# Side-chain edits in a minibinder against a Planococcaceae Hsp90 ATPase activator homologue

A site that mixes aromatic and aliphatic side chains with charges of both signs poses a double problem: a binder must cover the nonpolar surface while offering partners to the polar groups it takes out of water. Such a site was examined on the Activator of Hsp90 ATPase homologue 1/2-like C-terminal domain-containing protein from Planococcaceae. All structures and binding outcomes here were computed predictions, not measured results.

Target sequence: MTAEITKNPTGYNATFNRYFEHSPEQVWAMLTDNRKIHRWFSGLQMEEEGELGHLSLEMGHGQKKEFPITEYKKGEVLAFEWGDDHVHFELAPEGQGTRVKMVETLPDITGQTPKDVAGWHVALDIMEAILDGHGIERTSEWERWYPEYKRLFESMGVDFA

Starting 63-residue minibinder: MPLSEEDLKELSGHLYLAGKNITAEELKKLTKEEVVKIYEEYKDKIRQFPGYKEAARIVNKLR

Predicted starting complex, target first:
């Protein structure tokens, strides 16, 4: 199931709502423990947790891109800047697992946006697969979902400017 | 080369994440056609990560 795309005063939101059959503590570790982050996004790292902290992306050759944390509540909320975008994770216990709500705020929509949103869809699929003890081949998964996001944005009549 | 040093570093980083180890300085020495060719070879892996639109935006300056 694709994310829900909604309009907001400054652009759009892509909202992912997932149920993982794993504890909130296990899911939180996928977002904050660097050994686990690396498995779904190589190069992405938690540098400092907390509301004054940040993530970084190691881009080789001594390069590092920093993403400030904008909201933090241990075990429950992690939000951070993502270039011109914003990413917000919220975790809540549900049954024996975790409800995962992830919102990407998109101030600008371009022809590349469906590809980028599909990237987050696949990242969530890989996180769940790792927790389940399975592997997902990223290329195949992205090729499955990118056409769905392209159709979704096209059906909304979003002007790619 | 019409790319700024910042653009070259950004593109180098996306190529690195996709498995192509090439520095901004190495990219700077290439023609724009050569850079586009390298990007096209690796774009399927680059575009599967969140943040793809920055790499694509940069390469579109060469086209």
């Amino acid at each position: 199931m694709t994310a829900e795309i909604t309009k907001n005063p400054t652009g759009y939101n892509a909202t992912f709502n997932r149920y993982f059959e794993h504890s909130p503590e296990q899911v939180w570790a996928m977002l904050t423990d660097n050994r686990k982050i690396h498995r779904w996004f190589s190069g992405l790292q938690m540098e400092e947790e907390g509301e004054l902290g940040h993530l970084s992306l190691e881009m080789g050759h001594g390069q590092k891109k920093e993403f400030p944390i904008t909201e933090y509540k241990k075990g429950e909320v992690l939000a951070f800047e993502w270039g011109d975008d914003h990413v917000h994770f919220e975790l809540a216990p549900e049954g024996q697992g975790t409800r995962v709500k992830m919102v990407e705020t998109l101030p600008d929509i371009t022809g590349q946006t469906p590809k980028d949103v599909a990237g987050w869809h696949v990242a969530l699929d890989i996180m769940e697969a790792i927790l389940d003890g399975h592997g997902i081949e990223r290329t195949s998964e992205w090729e499955r979902w990118y056409p769905e996001y392209k159709r979704l944005f096209e059906s909304m009549g979003v002007d790619f400017a | 080369m019409p790319l700024s040093e910042e653009d070259l570093k950004e593109l180098s980083g996306h190529l690195y994440l996709a498995g192509k180890n090439i520095t901004a300085e190495e990219l700077k020495k290439l023609t724009k056609e050569e850079v586009v060719k390298i990007y096209e070879e690796y774009k399927d892996k680059i575009r599967q990560f969140p943040g793809y639109k920055e790499a694509a935006r940069i390469v579109n300056k060469l086209r």

Each mutant was made from, and compared with, the best design at that point, called the template. Edits were carried forward only where stated.

## Phe49 to Ile

Changing Phe49 to Ile made essentially no difference in the calculation. In the binder loop after helix 3, phenylalanine had rested against target Phe41 and Arg138. Isoleucine kept only Phe41, and binder His14 lost target Met59, yet the smaller hydrophobic group seemed adequate here.

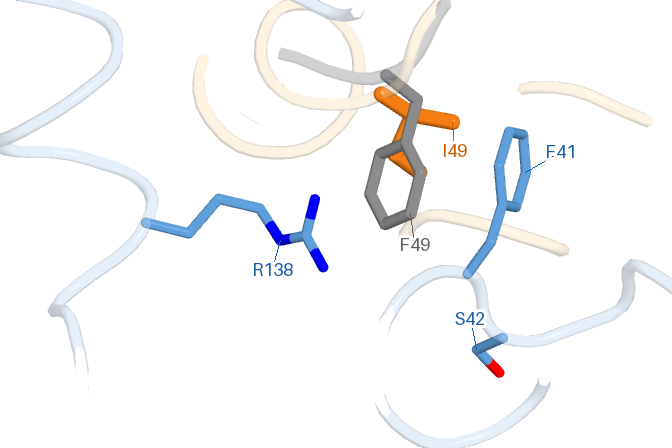
Phe49 to Ile, with the old side chain in gray, the new one in orange, and target Phe41, Ser42 and Arg138 in blue. Dashes in these pictures mark polar contacts in a single prediction; the description keeps to bonds found in a majority of the models.

## Tyr16 to Phe

The calculation disfavored Tyr16 to Phe. This helix 1 tyrosine lay against target Met59 and Gly60, whereas the mutant could not be placed reliably. Only the hydroxyl was removed, implying that it mattered, although no modelled hydrogen bond explained why.

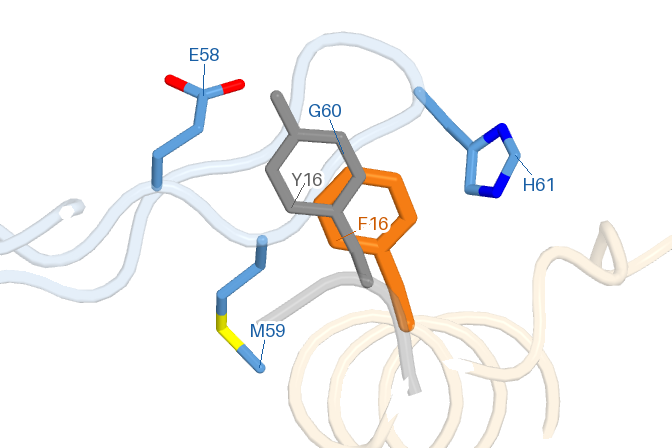
Tyr16 to Phe beside target Met59, Gly60 and His61.

## Tyr16 to Ile

Tyr16 to Ile was expected to hurt binding. No dependable model of the complex emerged. Isoleucine is hydrophobic but branched, and probably could not reproduce the fit of tyrosine over target Met59 and Gly60.

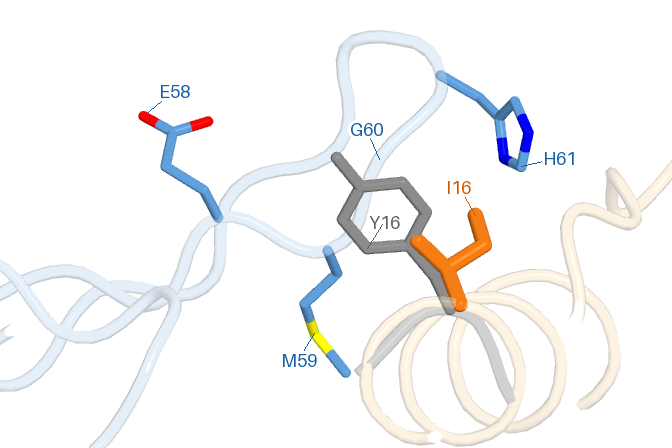
Tyr16 to Ile with target Glu58 through His61.

## Gln48 to Tyr

Gln48 to Tyr, in helix 3, was favored by the calculation, and this mutant became the template. Glutamine had hydrogen-bonded to target Thr139 and touched both Thr139 and Trp142. Tyrosine instead met target Gly119 and Arg138, hydrogen-bonding to the arginine. A broad ring with a polar tip may have suited this neighboring surface.

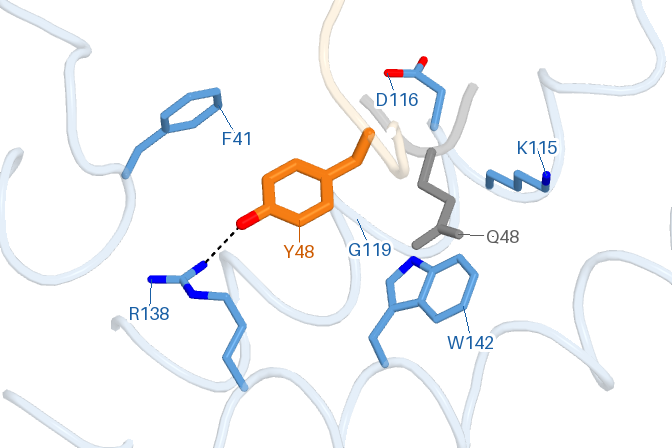
Gln48 to Tyr near target Gly119, Arg138 and Trp142.

## Leu17 to Phe and Thr23 to Leu

Together, Leu17 to Phe and Thr23 to Leu were strongly disfavored by the calculation. In the template, helix 1 Leu17 nestled against target Leu57 and Met59, and loop residue Thr23 touched target His61. The mutant had no trustworthy bound arrangement. Crowding by the ring or loss of threonine's polarity could have been responsible, but neither edit was tested alone.

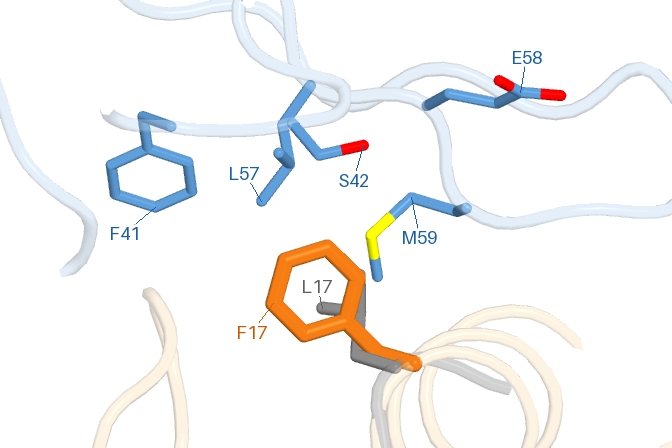
Leu17 to Phe near target Phe41, Leu57 and Met59.

## Tyr16 to Thr

Tyr16 to Thr was expected to hurt binding greatly, and the binder's placement became uncertain. Threonine retains a hydroxyl, but on a side chain presumably too short to cover target Met59 and Gly60.

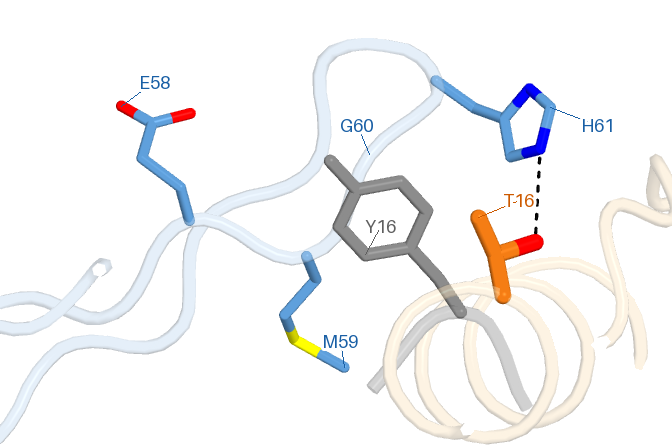
Tyr16 to Thr alongside target Met59 and Gly60.

## Tyr16 to His

The calculation heavily disfavored Tyr16 to His and gave no reliable complex. Histidine offers a smaller, more polar ring to target Met59 and Gly60. Taken with the phenylalanine mutant, this suggested that aromatic character alone was insufficient.

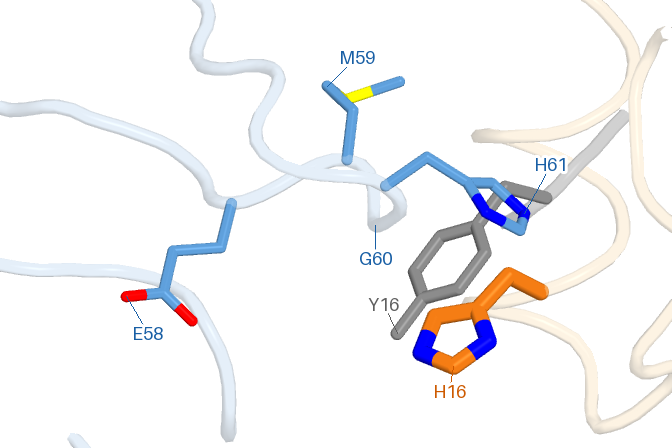
Tyr16 to His next to target Met59, Gly60 and His61.

## Asp44 to His and Arg47 to Asp

The helix 3 pair Asp44 to His and Arg47 to Asp was expected to help greatly, and both edits entered the template. Asp44 had formed a salt bridge with target Lys115, while His44 made no lasting contact. Asp47 took over that bridge, kept the packing that arginine had made against target Trp142, and added a backbone hydrogen bond with it.

Nearby, binder Tyr48 gained target Thr139, Phe49 gained target Arg138, and Pro50 exchanged target Trp82 for Gly119. Moving the carboxylate about one helical turn, while removing a positive charge near the lysine, plausibly seated this segment better. The separate contributions of the edits remained unknown.

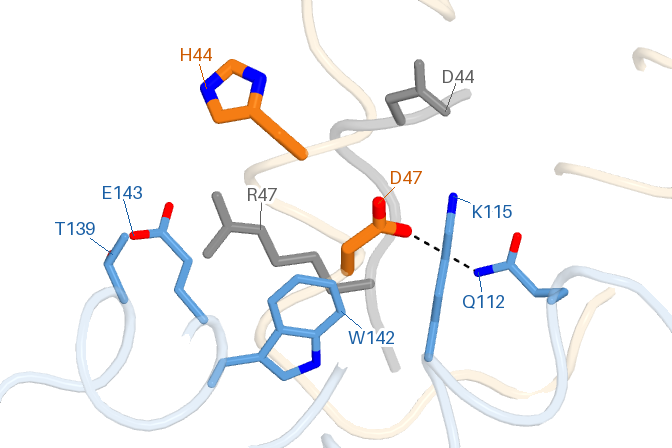
Asp44 to His and Arg47 to Asp with target Gln112, Lys115 and Trp142.

## Pro50 to His

Pro50 to His was strongly disfavored by the calculation. The loop proline had fitted against target Phe41, Gly119 and Trp120, and no credible binding geometry was found for the mutant. A larger polar ring probably suited this nonpolar patch poorly, and the loop also lost proline's backbone restraint.

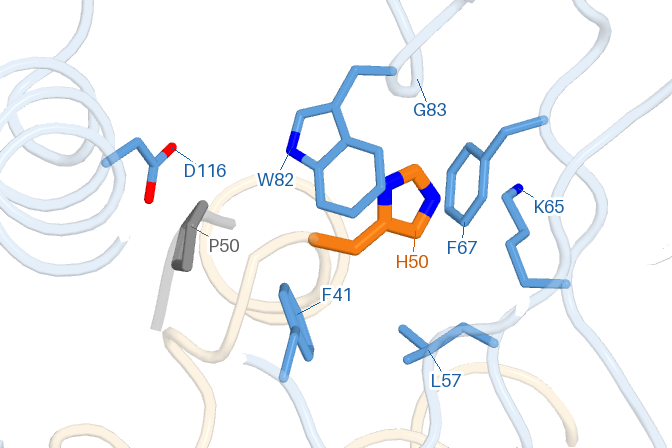
Pro50 to His among target Phe41, Phe67, Trp82 and Asp116.

## Tyr39 to Trp

Changing Tyr39 to Trp in helix 3 was expected to hurt severely. Tyrosine had only grazed target Gln112, and tryptophan found no consistent partner. The binder shifted, breaking Asp47's bridge to target Lys115 and taking Tyr48 off target Thr139 and Trp142. New contacts, including a hydrogen bond from binder His44 to Lys115, apparently did not compensate. Added bulk at the periphery thus seemed able to disturb the central interface.

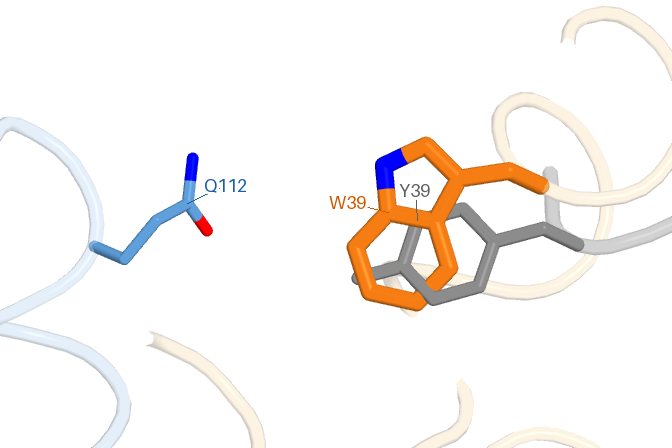
Tyr39 to Trp with target Gln112.

## Tyr48 to Arg

The calculation strongly disfavored Tyr48 to Arg. In this template the tyrosine lay along target Arg138, Thr139 and Trp142, but the mutant's position could not be established. Placing a positive charge beside Arg138 was a likely source of repulsion.

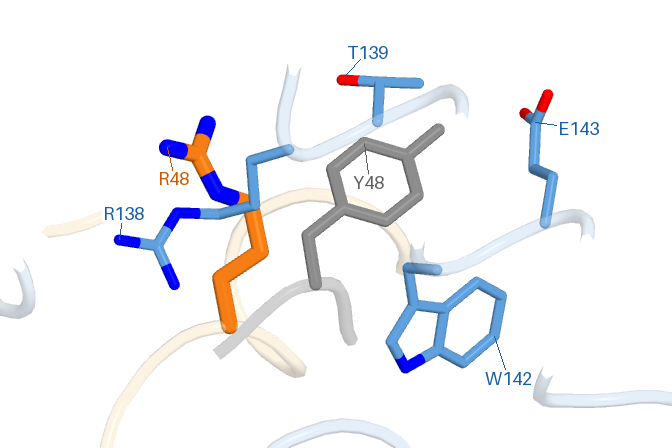
Tyr48 to Arg beside target Arg138, Thr139 and Trp142.

## Arg57 to Thr

Arg57 to Thr, in helix 4, was expected to hurt. Arginine had paired with target Asp84, a salt bridge that short, neutral threonine could not make. Binder Lys53 also lost its bridge to target Asp85, and helix 1 lost hydrogen bonds to target His61 and Gln63. These losses appeared to outweigh new contacts made by binder Tyr52 and Glu54.

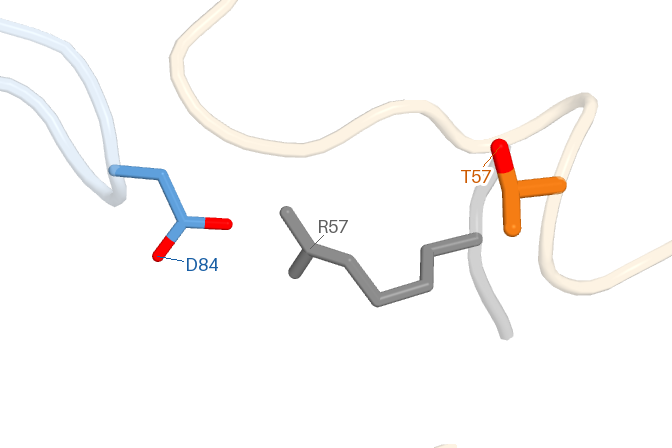
Arg57 to Thr with target Asp84.

## Tyr52 to Glu

Tyr52 to Glu was heavily disfavored by the calculation. The template's loop tyrosine sat against target Lys65, Phe67, Trp82 and Gly83. In the shifted mutant complex, glutamate instead touched target Gln112 and formed a salt bridge with Lys115, while binder Asp47 lost its own bridge to that lysine and its hold on target Trp142. The new ion pair seemed to come at the expense of an existing one and of the aromatic packing.

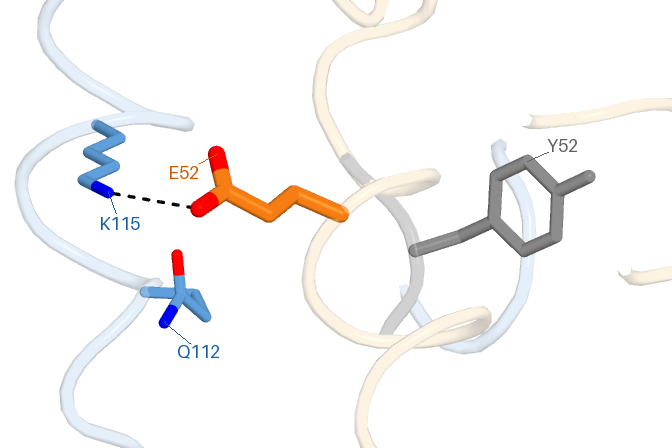
Tyr52 to Glu near target Gln112 and Lys115.

## Tyr48 to Gln

Tyr48 to Gln was strongly favored by the calculation and was carried into the template. Glutamine preserved the packing against target Arg138, Thr139 and Trp142 and added a hydrogen bond to Thr139. Binder Lys53 also moved from target Thr113 to Thr110.

This edit restored the starting residue, reversing the earlier preference. The two comparisons differed only at binder positions 44 and 47, so the better choice at 48 appeared to depend on those neighbors. With Asp47 anchoring the helix, the amide may have been better placed to combine packing and hydrogen bonding.

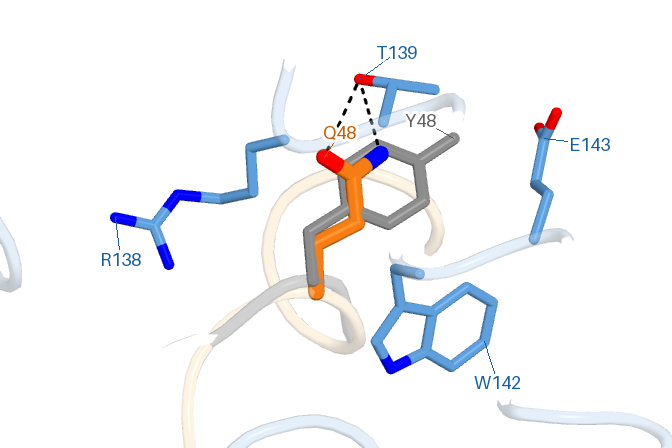
Tyr48 to Gln alongside target Arg138, Thr139 and Trp142.

## Glu10 to Gln

In helix 1, Glu10 to Gln was expected to hurt greatly. Glutamate had lain against target Lys65 and formed a salt bridge with it, whereas glutamine merely brushed Lys65 and Met59. Binder Asp47 also lost a hydrogen bond to target Gln112. Because glutamate and glutamine are nearly equal in size, charge was the probable cause.

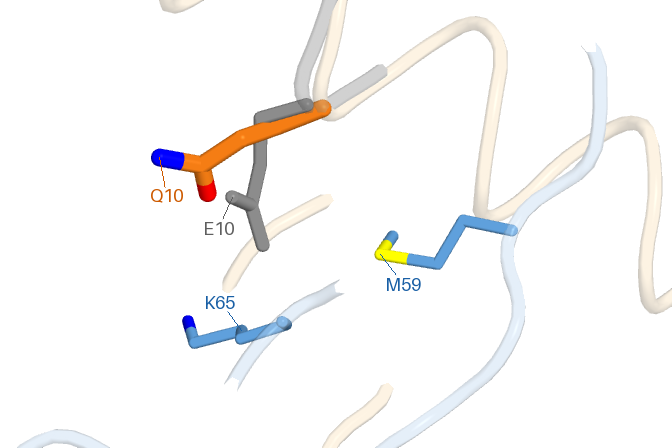
Glu10 to Gln with target Met59 and Lys65.

## His14 to Phe and Pro50 to Phe

Combining His14 to Phe with Pro50 to Phe was strongly disfavored by the calculation. In helix 1, Phe14 touched target Met59 as histidine had. Phe50 left proline's patch for target Leu57, Lys65, Phe67, Trp82 and Gly83, largely the surface used by binder Tyr52, which now met target Gln112 and Asp116. Binder Asp47 lost its hydrogen bonds to target Gln112 and Trp142. Competition between the loop's rings was a plausible explanation, although neither edit was isolated.

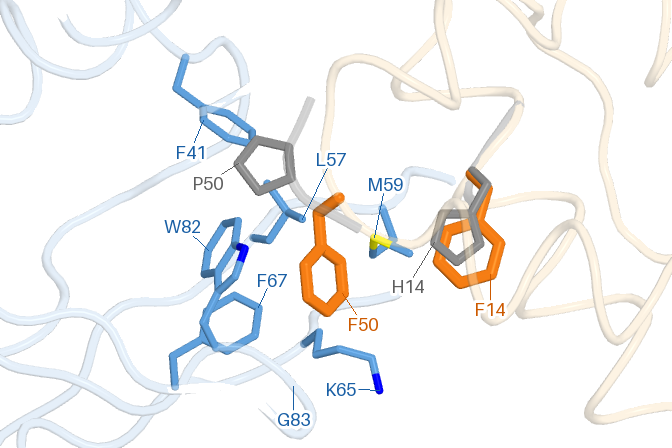
His14 to Phe and Pro50 to Phe among target Leu57, Met59, Phe67 and Trp82.

## Tyr16 to Gln

Tyr16 to Gln was expected to hurt severely. Glutamine made only glancing contact with target Met59, Gly60 and His61, and binder Lys9 lost its backbone hydrogen bond to target Gln63. A flexible amide apparently could not replace the ring's packing over Met59 and Gly60.

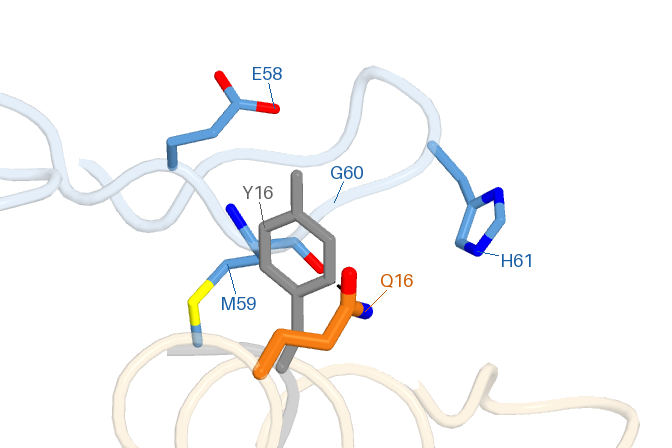
Tyr16 to Gln beside target Met59, Gly60 and His61.

## The resulting design and the target's preferences

The best design overall was the Tyr48 to Gln mutant, which the calculation strongly favored over the start and modelled with confidence. Its only net edits were Asp44 to His and Arg47 to Asp.

Final sequence: MPLSEEDLKELSGHLYLAGKNITAEELKKLTKEEVVKIYEEYKHKIDQFPGYKEAARIVNKLR

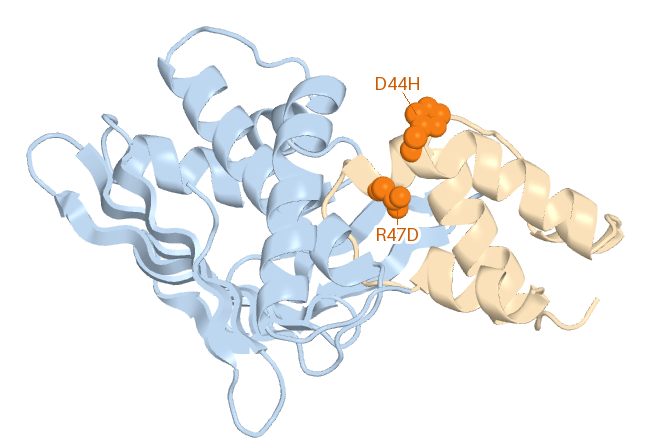
The whole final complex, with the target in pale blue, the binder in pale orange, and binder His44 and Asp47 as orange spheres.

The predictions favored a binder loop with closely fitted packing: compact Pro50 against target Phe41, Gly119 and Trp120, aromatic Tyr52 against target Phe67 and Trp82, and either Phe or Ile at position 49. In helix 1, Leu17 met target Leu57, and Tyr16 over target Met59 and Gly60 was preferred to every replacement tried.

Around that packing, the predictions favored complementary charges: binder Glu10 for target Lys65, Asp47 (introduced with His44) for target Lys115, and Arg57 for target Asp84. Alongside His44 and Asp47, position 48 was best served by a neutral glutamine hydrogen-bonding to target Thr139. The edits to avoid, by these calculations, were neutralizing position 10 or 57, placing arginine at 48 or glutamate at 52, putting larger rings at 39 or 50, and combining Phe17 with Leu23.